Client: How does a nanobody grip a site that mixes exposed hydrophobic side chains with charged ones? My target is the divalent-cation tolerance protein CutA, from Pseudomonadota.

Target: MAVIAVLTNLPDSETAFNLAREVVHLRLAACANVLAPATSFYRWEGREEQATEVPVLIKSTPECYVRLESAIRKLHPYSLPEIIAWPLEGSPAYLRWVEQECQPEGAAVPKP

Starting nanobody: EVQLVESGGGLVQAGGSLRLSCVASGITDGIYNAAWYRQPPGNERDWVATIINRYPFEADSVKGRFTVSRDNAKNTLYLQMNSLEPEDTATYYCWDTDREIWGQGTLVTVSS

Modelled complex:
Amino acid sequence: MAVIAVLTNLPDSETAFNLAREVVHLRLAACANVLAPATSFYRWEGREEQATEVPVLIKSTPECYVRLESAIRKLHPYSLPEIIAWPLEGSPAYLRWVEQECQPEGAAVPKP
Amino acid sequence: EVQLVESGGGLVQAGGSLRLSCVASGITDGIYNAAWYRQPPGNERDWVATIINRYPFEADSVKGRFTVSRDNAKNTLYLQMNSLEPEDTATYYCWDTDREIWGQGTLVTVSS
Repeated sequence: MAVIAVLTNLPDSETAFNLAREVVHLRLAACANVLAPATSFYRWEGREEQATEVPVLIKSTPECYVRLESAIRKLHPYSLPEIIAWPLEGSPAYLRWVEQECQPEGAAVPKP
Repeated sequence: EVQLVESGGGLVQAGGSLRLSCVASGITDGIYNAAWYRQPPGNERDWVATIINRYPFEADSVKGRFTVSRDNAKNTLYLQMNSLEPEDTATYYCWDTDREIWGQGTLVTVSS
């Protein structure tokens, strides 16, 4: 039994809600939490920048990861979206629920 | 041009072991996010294992028998397959998630 978290930051609530809704609808995630807005500080093209972003925390599985990343890239408005992932531990009942809700056969299988 | 080439497949008796390699040519920076899939004869492609950077994950059906790993000095993804069973007979494919490319596959046949 394996569950992963995936974090991405969207420029506004509308795009965050759309992404969260879609990845759950496609069953590439069991849950996507749209979190409170964050202030992001970063360097981009030689400039220090600051932006308000909306984090989306996604609970998914390693089996879904390939398709999940592809879906995030398509739905994310940035050319280089933040997509970071790590393994999760937690209550067995919750982790089992995540595995059961993630059904990659409902989305296209990666082509040969 | 970047290509993935799987190797290490062949005919093996049940209980035996094989080590599959997936070598990325035309790159210098390594394989970080990648997966193994397999396609049994006459069936759909099934997920076998995923590696997200240094975190390996194996499907329940192969857990404890198969181990995914990588060696970025060699730009190579590995699948160590132990205690092979006839049900493991399939063409095995690697997928590089960051580059979104498939290898051409390597056939594994496990005889009873």

Consultant: It has to cover the greasy surface without stranding charges. Here binder CDR2 meets target Ala2, Ile4, Pro62 and Pro87, while CDR3 faces the helix carrying Val66 and Glu69. Numbering is sequential along each chain; mutations are the binder's, and their contact partners the target's. All structures and binding changes here are computed, not measured.

Client: Does Ala35Gly + Tyr55Phe + Phe57Lys gain or lose affinity? Ala35 grazes Val66, Tyr55 contacts Pro87, and Phe57 covers Ala2, Ile4, Pro62 and Pro87.

Consultant: It loses predicted affinity heavily, with no reliable pose. Placing lysine's charge on a hydrophobic patch is one plausible cause.

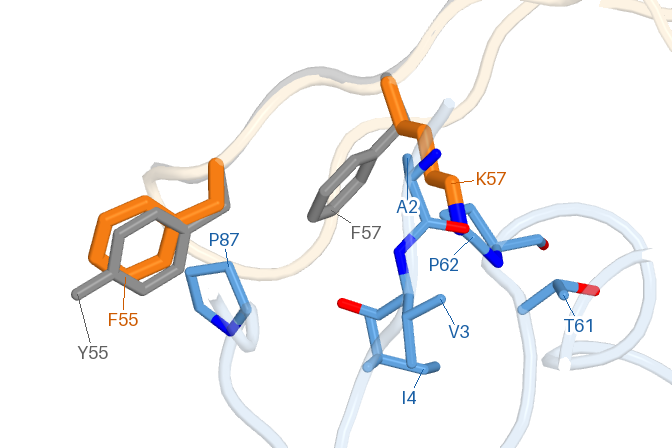
Phe57Lys and Tyr55Phe overlaid on the earlier pose near target Ile4, Pro62 and Pro87, with old side chains gray, new ones orange and target residues blue. The close-ups each come from a single predicted structure, whose polar contacts are dashed; only those that persist from model to model count as bonds in the text.

Client: Is Thr97Val a better binder than the start? In CDR3, Thr97 rests against Glu69.

Consultant: Yes, it is predicted to be better, and becomes the current lead. Valine also reaches Tyr65 and Val66; replacing a hydroxyl with a methyl probably suits these nonpolar neighbours.

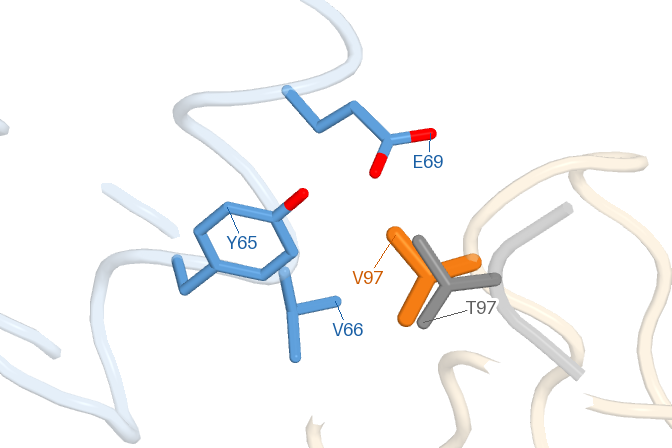
Thr97Val beside target Tyr65, Val66 and Glu69.

Client: How does binding shift with Ala35Leu + Ile52Val + Val97Trp? Ala35 skims Val66, Ile52 meets Ile4 and Tyr65, and Val97 has those helix contacts.

Consultant: Predicted binding falls steeply, and no convincing pose emerges. Two enlarged side chains may crowd the helix.

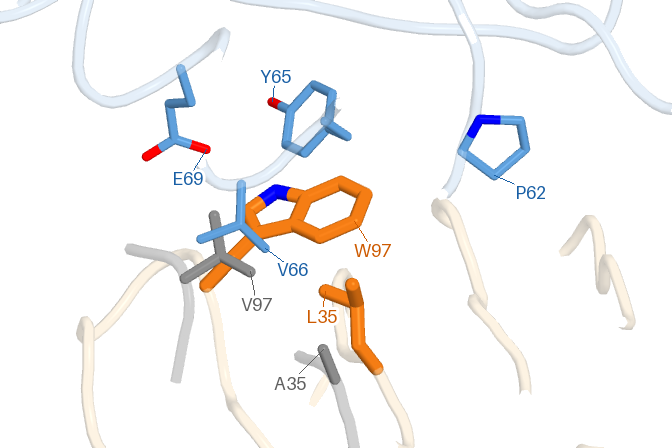
Val97Trp and Ala35Leu near target Tyr65, Val66 and Glu69.

Client: Does Tyr55Met + Asp98Glu gain or lose? Tyr55 lies on Pro87; Asp98 pairs with Arg73 but sits near the like-charged Glu69.

Consultant: It gains predicted affinity and takes the lead. Met55 keeps Pro87, Glu98 trades the salt bridge for a backbone hydrogen bond with Arg73, and binder Asn33 gains a bond to Tyr65. Reduced repulsion may help, though neither mutation is isolated.

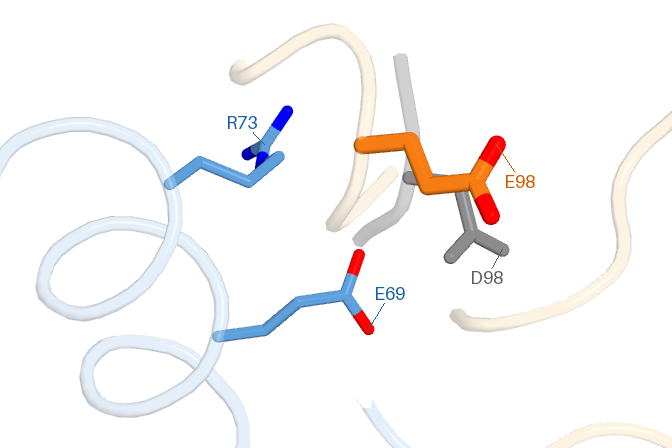
Asp98Glu with target Glu69 and Arg73.

Client: Is Asn33His + Met55Tyr + Val97Thr better? In CDR1, Asn33 hydrogen-bonds to Tyr65 and Glu69. Met55 touches Pro87; Val97 touches Val66 and Glu69, with a backbone bond to Arg73.

Consultant: No, it is predicted to be much poorer. His33 keeps both bonds and Tyr55 adds Trp86, but Thr97 retains only Glu69. Lost helix contact may contribute.

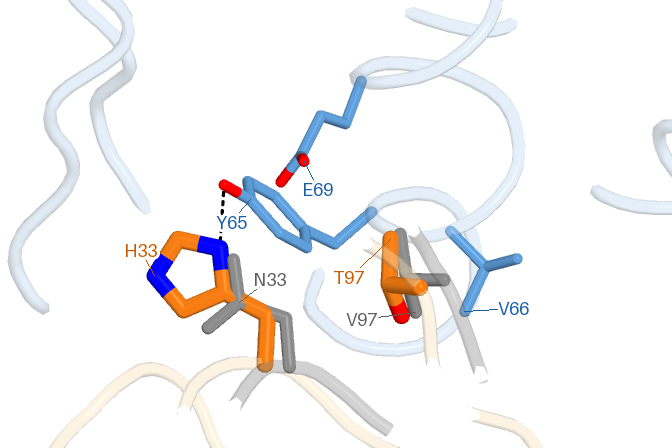
Val97Thr and Asn33His against target Tyr65, Val66 and Glu69.

Client: How does Asn33Ser + Ile52Asn + Glu98Thr shift binding? Asn33 bonds to Tyr65 and Glu69, Ile52 leans on Tyr65, and Glu98 has its Arg73 bond.

Consultant: Sharply downward in the prediction, with no dependable pose. A shorter residue 33 and a polar residue 52 may both loosen the hold on Tyr65.

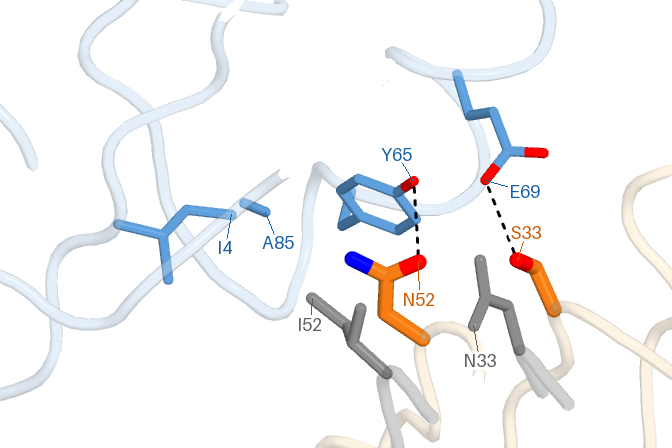
Ile52Asn and Asn33Ser near target Ile4, Tyr65 and Glu69.

Client: Does Asn33Ile + Thr50Ile + Phe57Trp gain or lose? Asn33 has its two bonds, Thr50 touches Pro62 and bonds to its backbone, and Phe57 covers Ala2, Ile4 and Pro62.

Consultant: Neither, by prediction, so the lead stays. Both isoleucines contact Tyr65, Ile50 keeps Pro62, and Trp57 holds Ile4 and Pro62. Added hydrophobic contact may offset the lost hydrogen bonds.

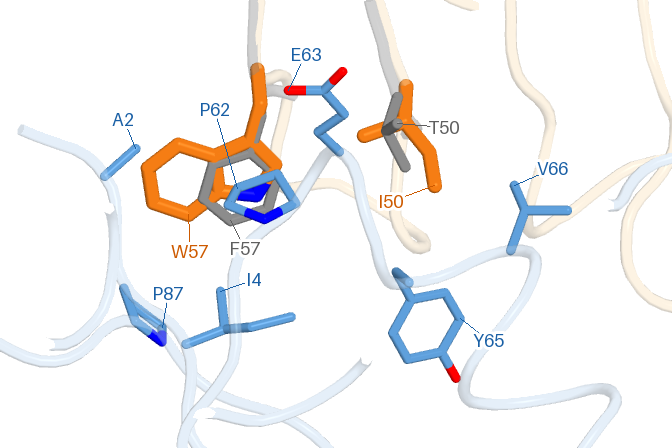
Phe57Trp and Thr50Ile around target Ile4, Pro62 and Tyr65.

Client: Is Thr50Leu + Ile52Thr + Val97Phe better? Thr50 holds Pro62, Ile52 meets Tyr65, and Val97 meets Val66, Glu69 and Arg73.

Consultant: No, it is modelled as far poorer and cannot be placed reliably. Phenylalanine may be too bulky against the helix, though either other mutation could matter.

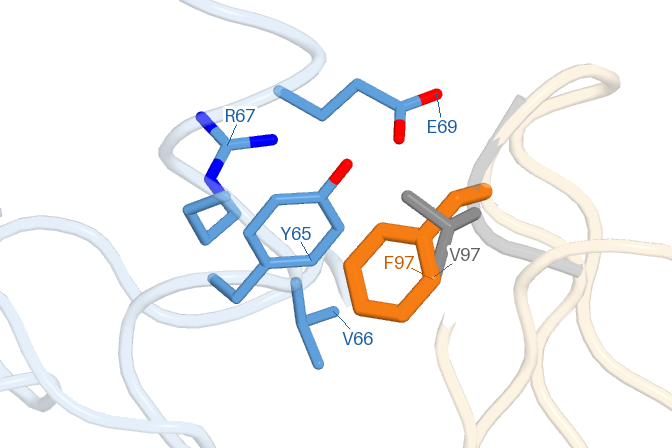
Val97Phe overlaid on the earlier pose by target Tyr65, Val66 and Glu69.

Client: What shift comes with Phe57Ile + Glu98Lys? Phe57 spans Ala2, Ile4 and Pro62; Glu98 bonds to Arg73.

Consultant: A large predicted drop. Ile57 reaches only Pro62, and Lys98 finds no lasting partner. Isoleucine seems too small for the patch, and Arg73 may repel lysine.

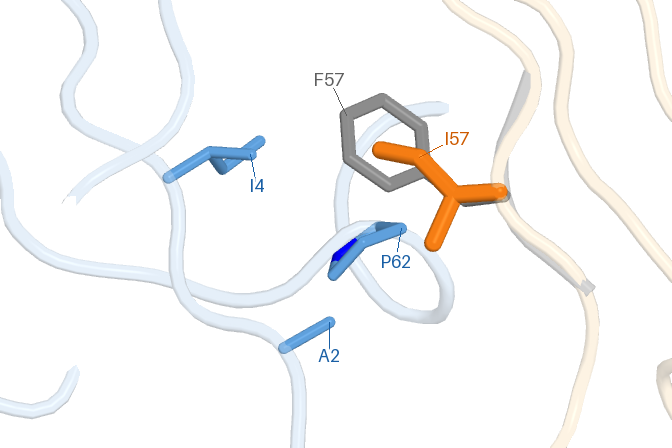
Phe57Ile over target Ala2, Ile4 and Pro62.

Client: Does Phe57Leu + Glu98Ile + Glu100Asp gain or lose? Phe57 and Glu98 sit as before; Glu100 bonds to Ser70 and forms a salt bridge with Arg73.

Consultant: It loses much predicted affinity, and its pose is uncertain. Losing the ring and shortening the acid could both cost contact.

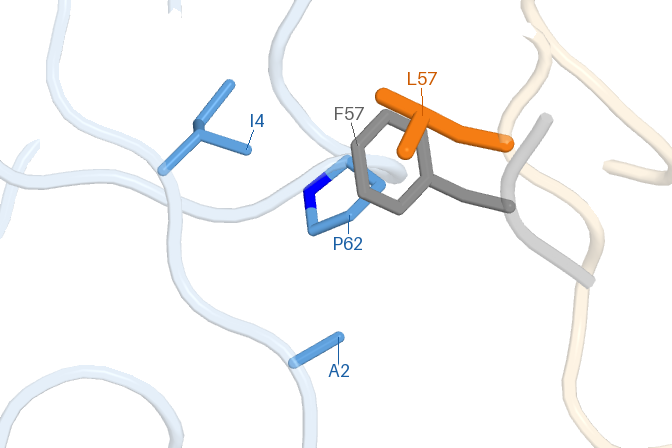
Phe57Leu near target Ala2, Ile4 and Pro62.

Client: Is Ala35Leu + Phe57Trp better? Ala35 just brushes Val66, and Phe57 covers its usual patch.

Consultant: No, far poorer in the prediction. Leu35 contacts Val66 and Trp57 keeps Ile4 and Pro62, but binder Asn33 loses its Tyr65 bond, Met55 leaves Pro87 and Trp95 leaves Val66. Since tryptophan was tolerated earlier, I suspect leucine wedges the surfaces apart.

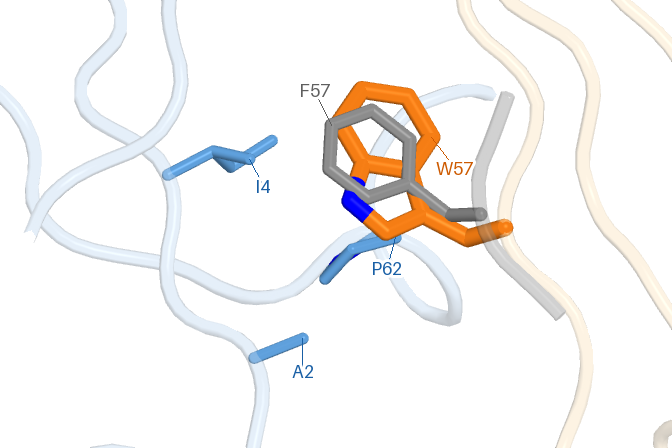
Phe57Trp beside target Ala2, Ile4 and Pro62.

Client: How does binding shift with Tyr32Glu + Asn33Arg + Ile101Tyr? Only Asn33 has persistent contacts, with Tyr65 and Glu69.

Consultant: Upward, as predicted, making this the current lead. Arg33 lies on Tyr65 and forms a salt bridge with Glu69, although near Arg73's like charge. Glu32 and Tyr101 make no lasting contact. The bridge may help, but the pose also moves and binder Glu100 loses Ser70, so credit is uncertain.

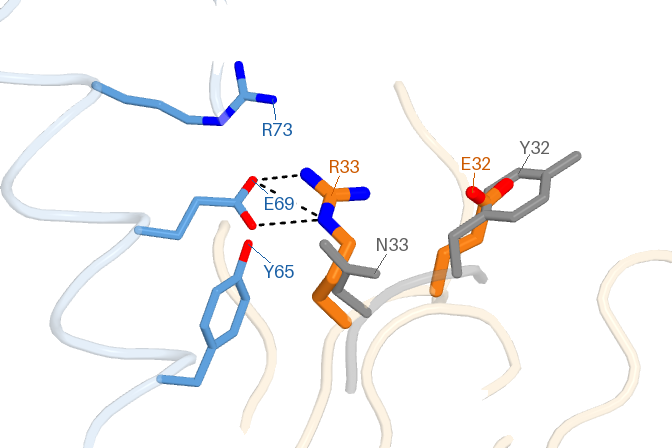
Asn33Arg and Tyr32Glu with target Tyr65, Glu69 and Arg73.

Client: Does Arg33Tyr + Asp96Glu gain or lose? Arg33 engages Tyr65 and Glu69; Asp96 hardly reaches Val66.

Consultant: It loses greatly in predicted affinity. Tyr33 touches both partners without a salt bridge, while Glu96 remains marginal. Glu69 may be left poorly compensated, though isoleucine managed without a bridge earlier.

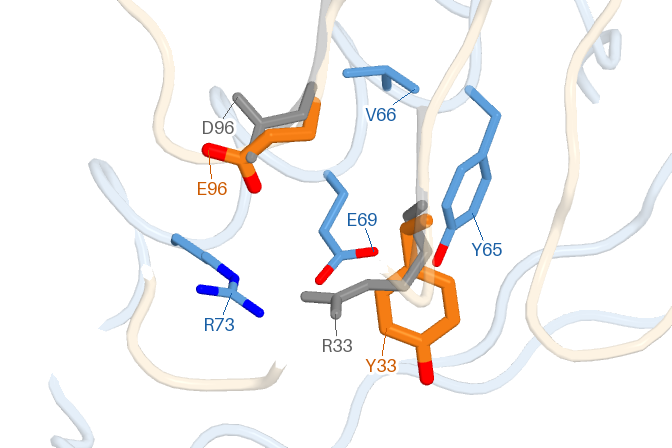
Arg33Tyr and Asp96Glu near target Tyr65, Val66 and Glu69.

Client: Is Arg33Phe + Thr50Trp + Val97Met better? Arg33 pairs with Glu69, Thr50 holds Pro62, and Val97 touches Val66, Glu69 and Ser70.

Consultant: No, it is expected to bind far worse, with no credible pose. Tryptophan may not fit beside Pro62, and two polar interactions become impossible.

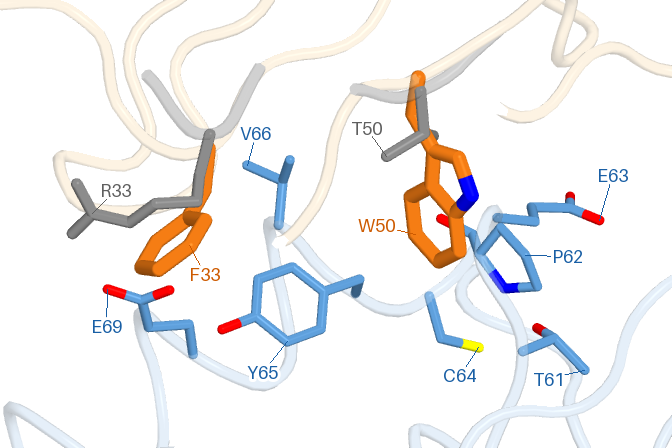
Thr50Trp and Arg33Phe overlaid on the earlier pose near target Pro62, Tyr65 and Glu69.

Client: How does Arg33Asn + Pro56Leu + Val97Pro shift binding? Arg33 and Val97 sit as before; Pro56 has no stable contact.

Consultant: Predicted binding rises, and this variant becomes the lead. Asn33 touches Tyr65 and bonds to Glu69, Pro97 keeps valine's contacts and adds a backbone bond with Ser70, and Leu56 stays unengaged. In the binder's framework, Tyr37 gains a bond to Glu63's backbone, and Arg45 and Trp102 engage Glu105, although Asp60 loses Met1. Better overall seating may explain the gain.

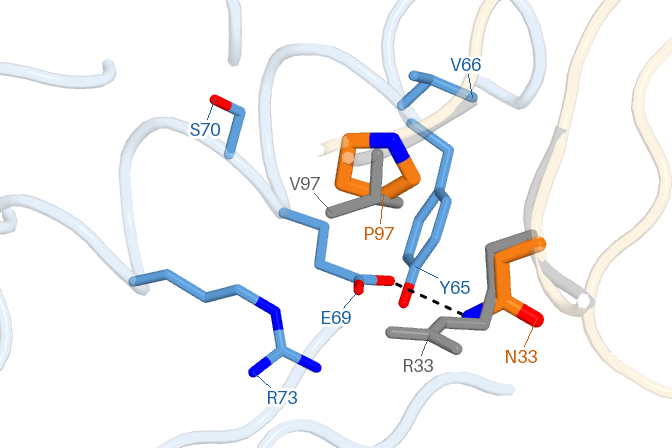
Val97Pro and Arg33Asn against target Tyr65, Val66, Glu69 and Ser70.

Client: Does Ile52Thr + Met55Phe + Phe57Tyr gain or lose? These residues touch Tyr65, Pro87 and the Ala2, Ile4 and Pro62 patch, respectively.

Consultant: It suffers a large predicted loss. Phe55 keeps Pro87, but Thr52 disengages, Tyr57 loses Ile4, and the framework releases Glu105. The added hydroxyls probably suit this hydrophobic surface poorly.

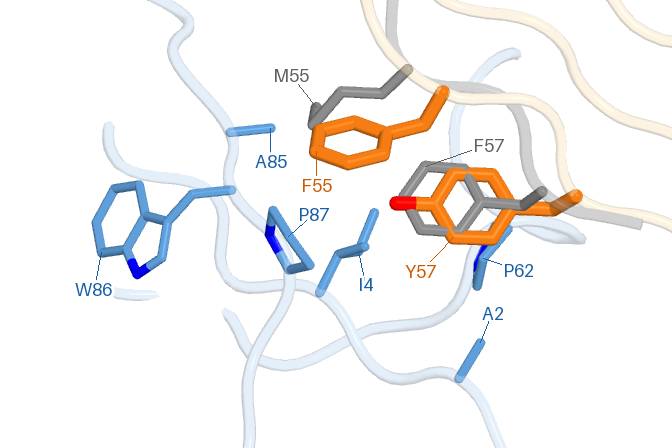
Phe57Tyr and Met55Phe near target Ile4, Pro62 and Pro87.

Client: Is Pro97Thr better? Pro97 touches Val66, Glu69 and Ser70, with a backbone bond to Ser70.

Consultant: No, they are predicted to be on par, so proline stays. Threonine keeps Val66, Glu69 and the Ser70 bond, and adds a bond to Arg73. Compact size appears to matter more than proline's ring.

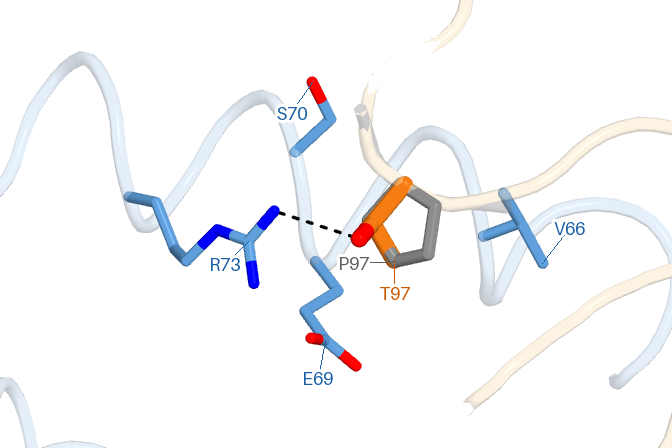
Pro97Thr with target Val66, Glu69, Ser70 and Arg73.

Client: Which design is best overall?

Consultant: The current lead, carrying Tyr32Glu + Tyr55Met + Pro56Leu + Thr97Pro + Asp98Glu + Ile101Tyr. It is predicted to bind far better than the start, with a confidently modelled interface.

Final nanobody: EVQLVESGGGLVQAGGSLRLSCVASGITDGIENAAWYRQPPGNERDWVATIINRMLFEADSVKGRFTVSRDNAKNTLYLQMNSLEPEDTATYYCWDPEREYWGQGTLVTVSS

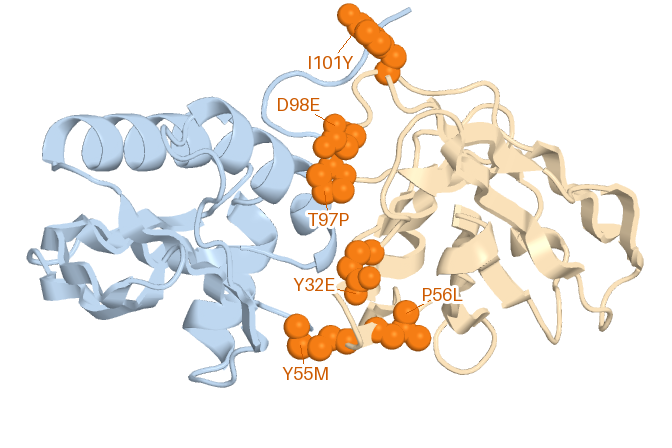
The whole final complex, with the target pale blue, the binder pale orange and side chains differing from the start as orange spheres.

Client: What does this target want from a binder?

Consultant: The predictions favor phenylalanine at binder position 57 over target Ala2, Ile4 and Pro62, with Ile52 on Tyr65 and Met55 on Pro87. Against the helix they favor a compact residue at 97, small Ala35, and asparagine or arginine at 33 to partner Glu69. Binder Thr50 and Trp47 hold Pro62, while framework Tyr37, Arg45 and Trp102 engage Glu63 and Glu105.

Avoid bulk at 35 and 97, large aromatics at 33 and 50, smaller or polar residues at 52, charged or aliphatic ones at 57, and lysine at 98. These cautions are inferences, since each such mutation comes bundled with others.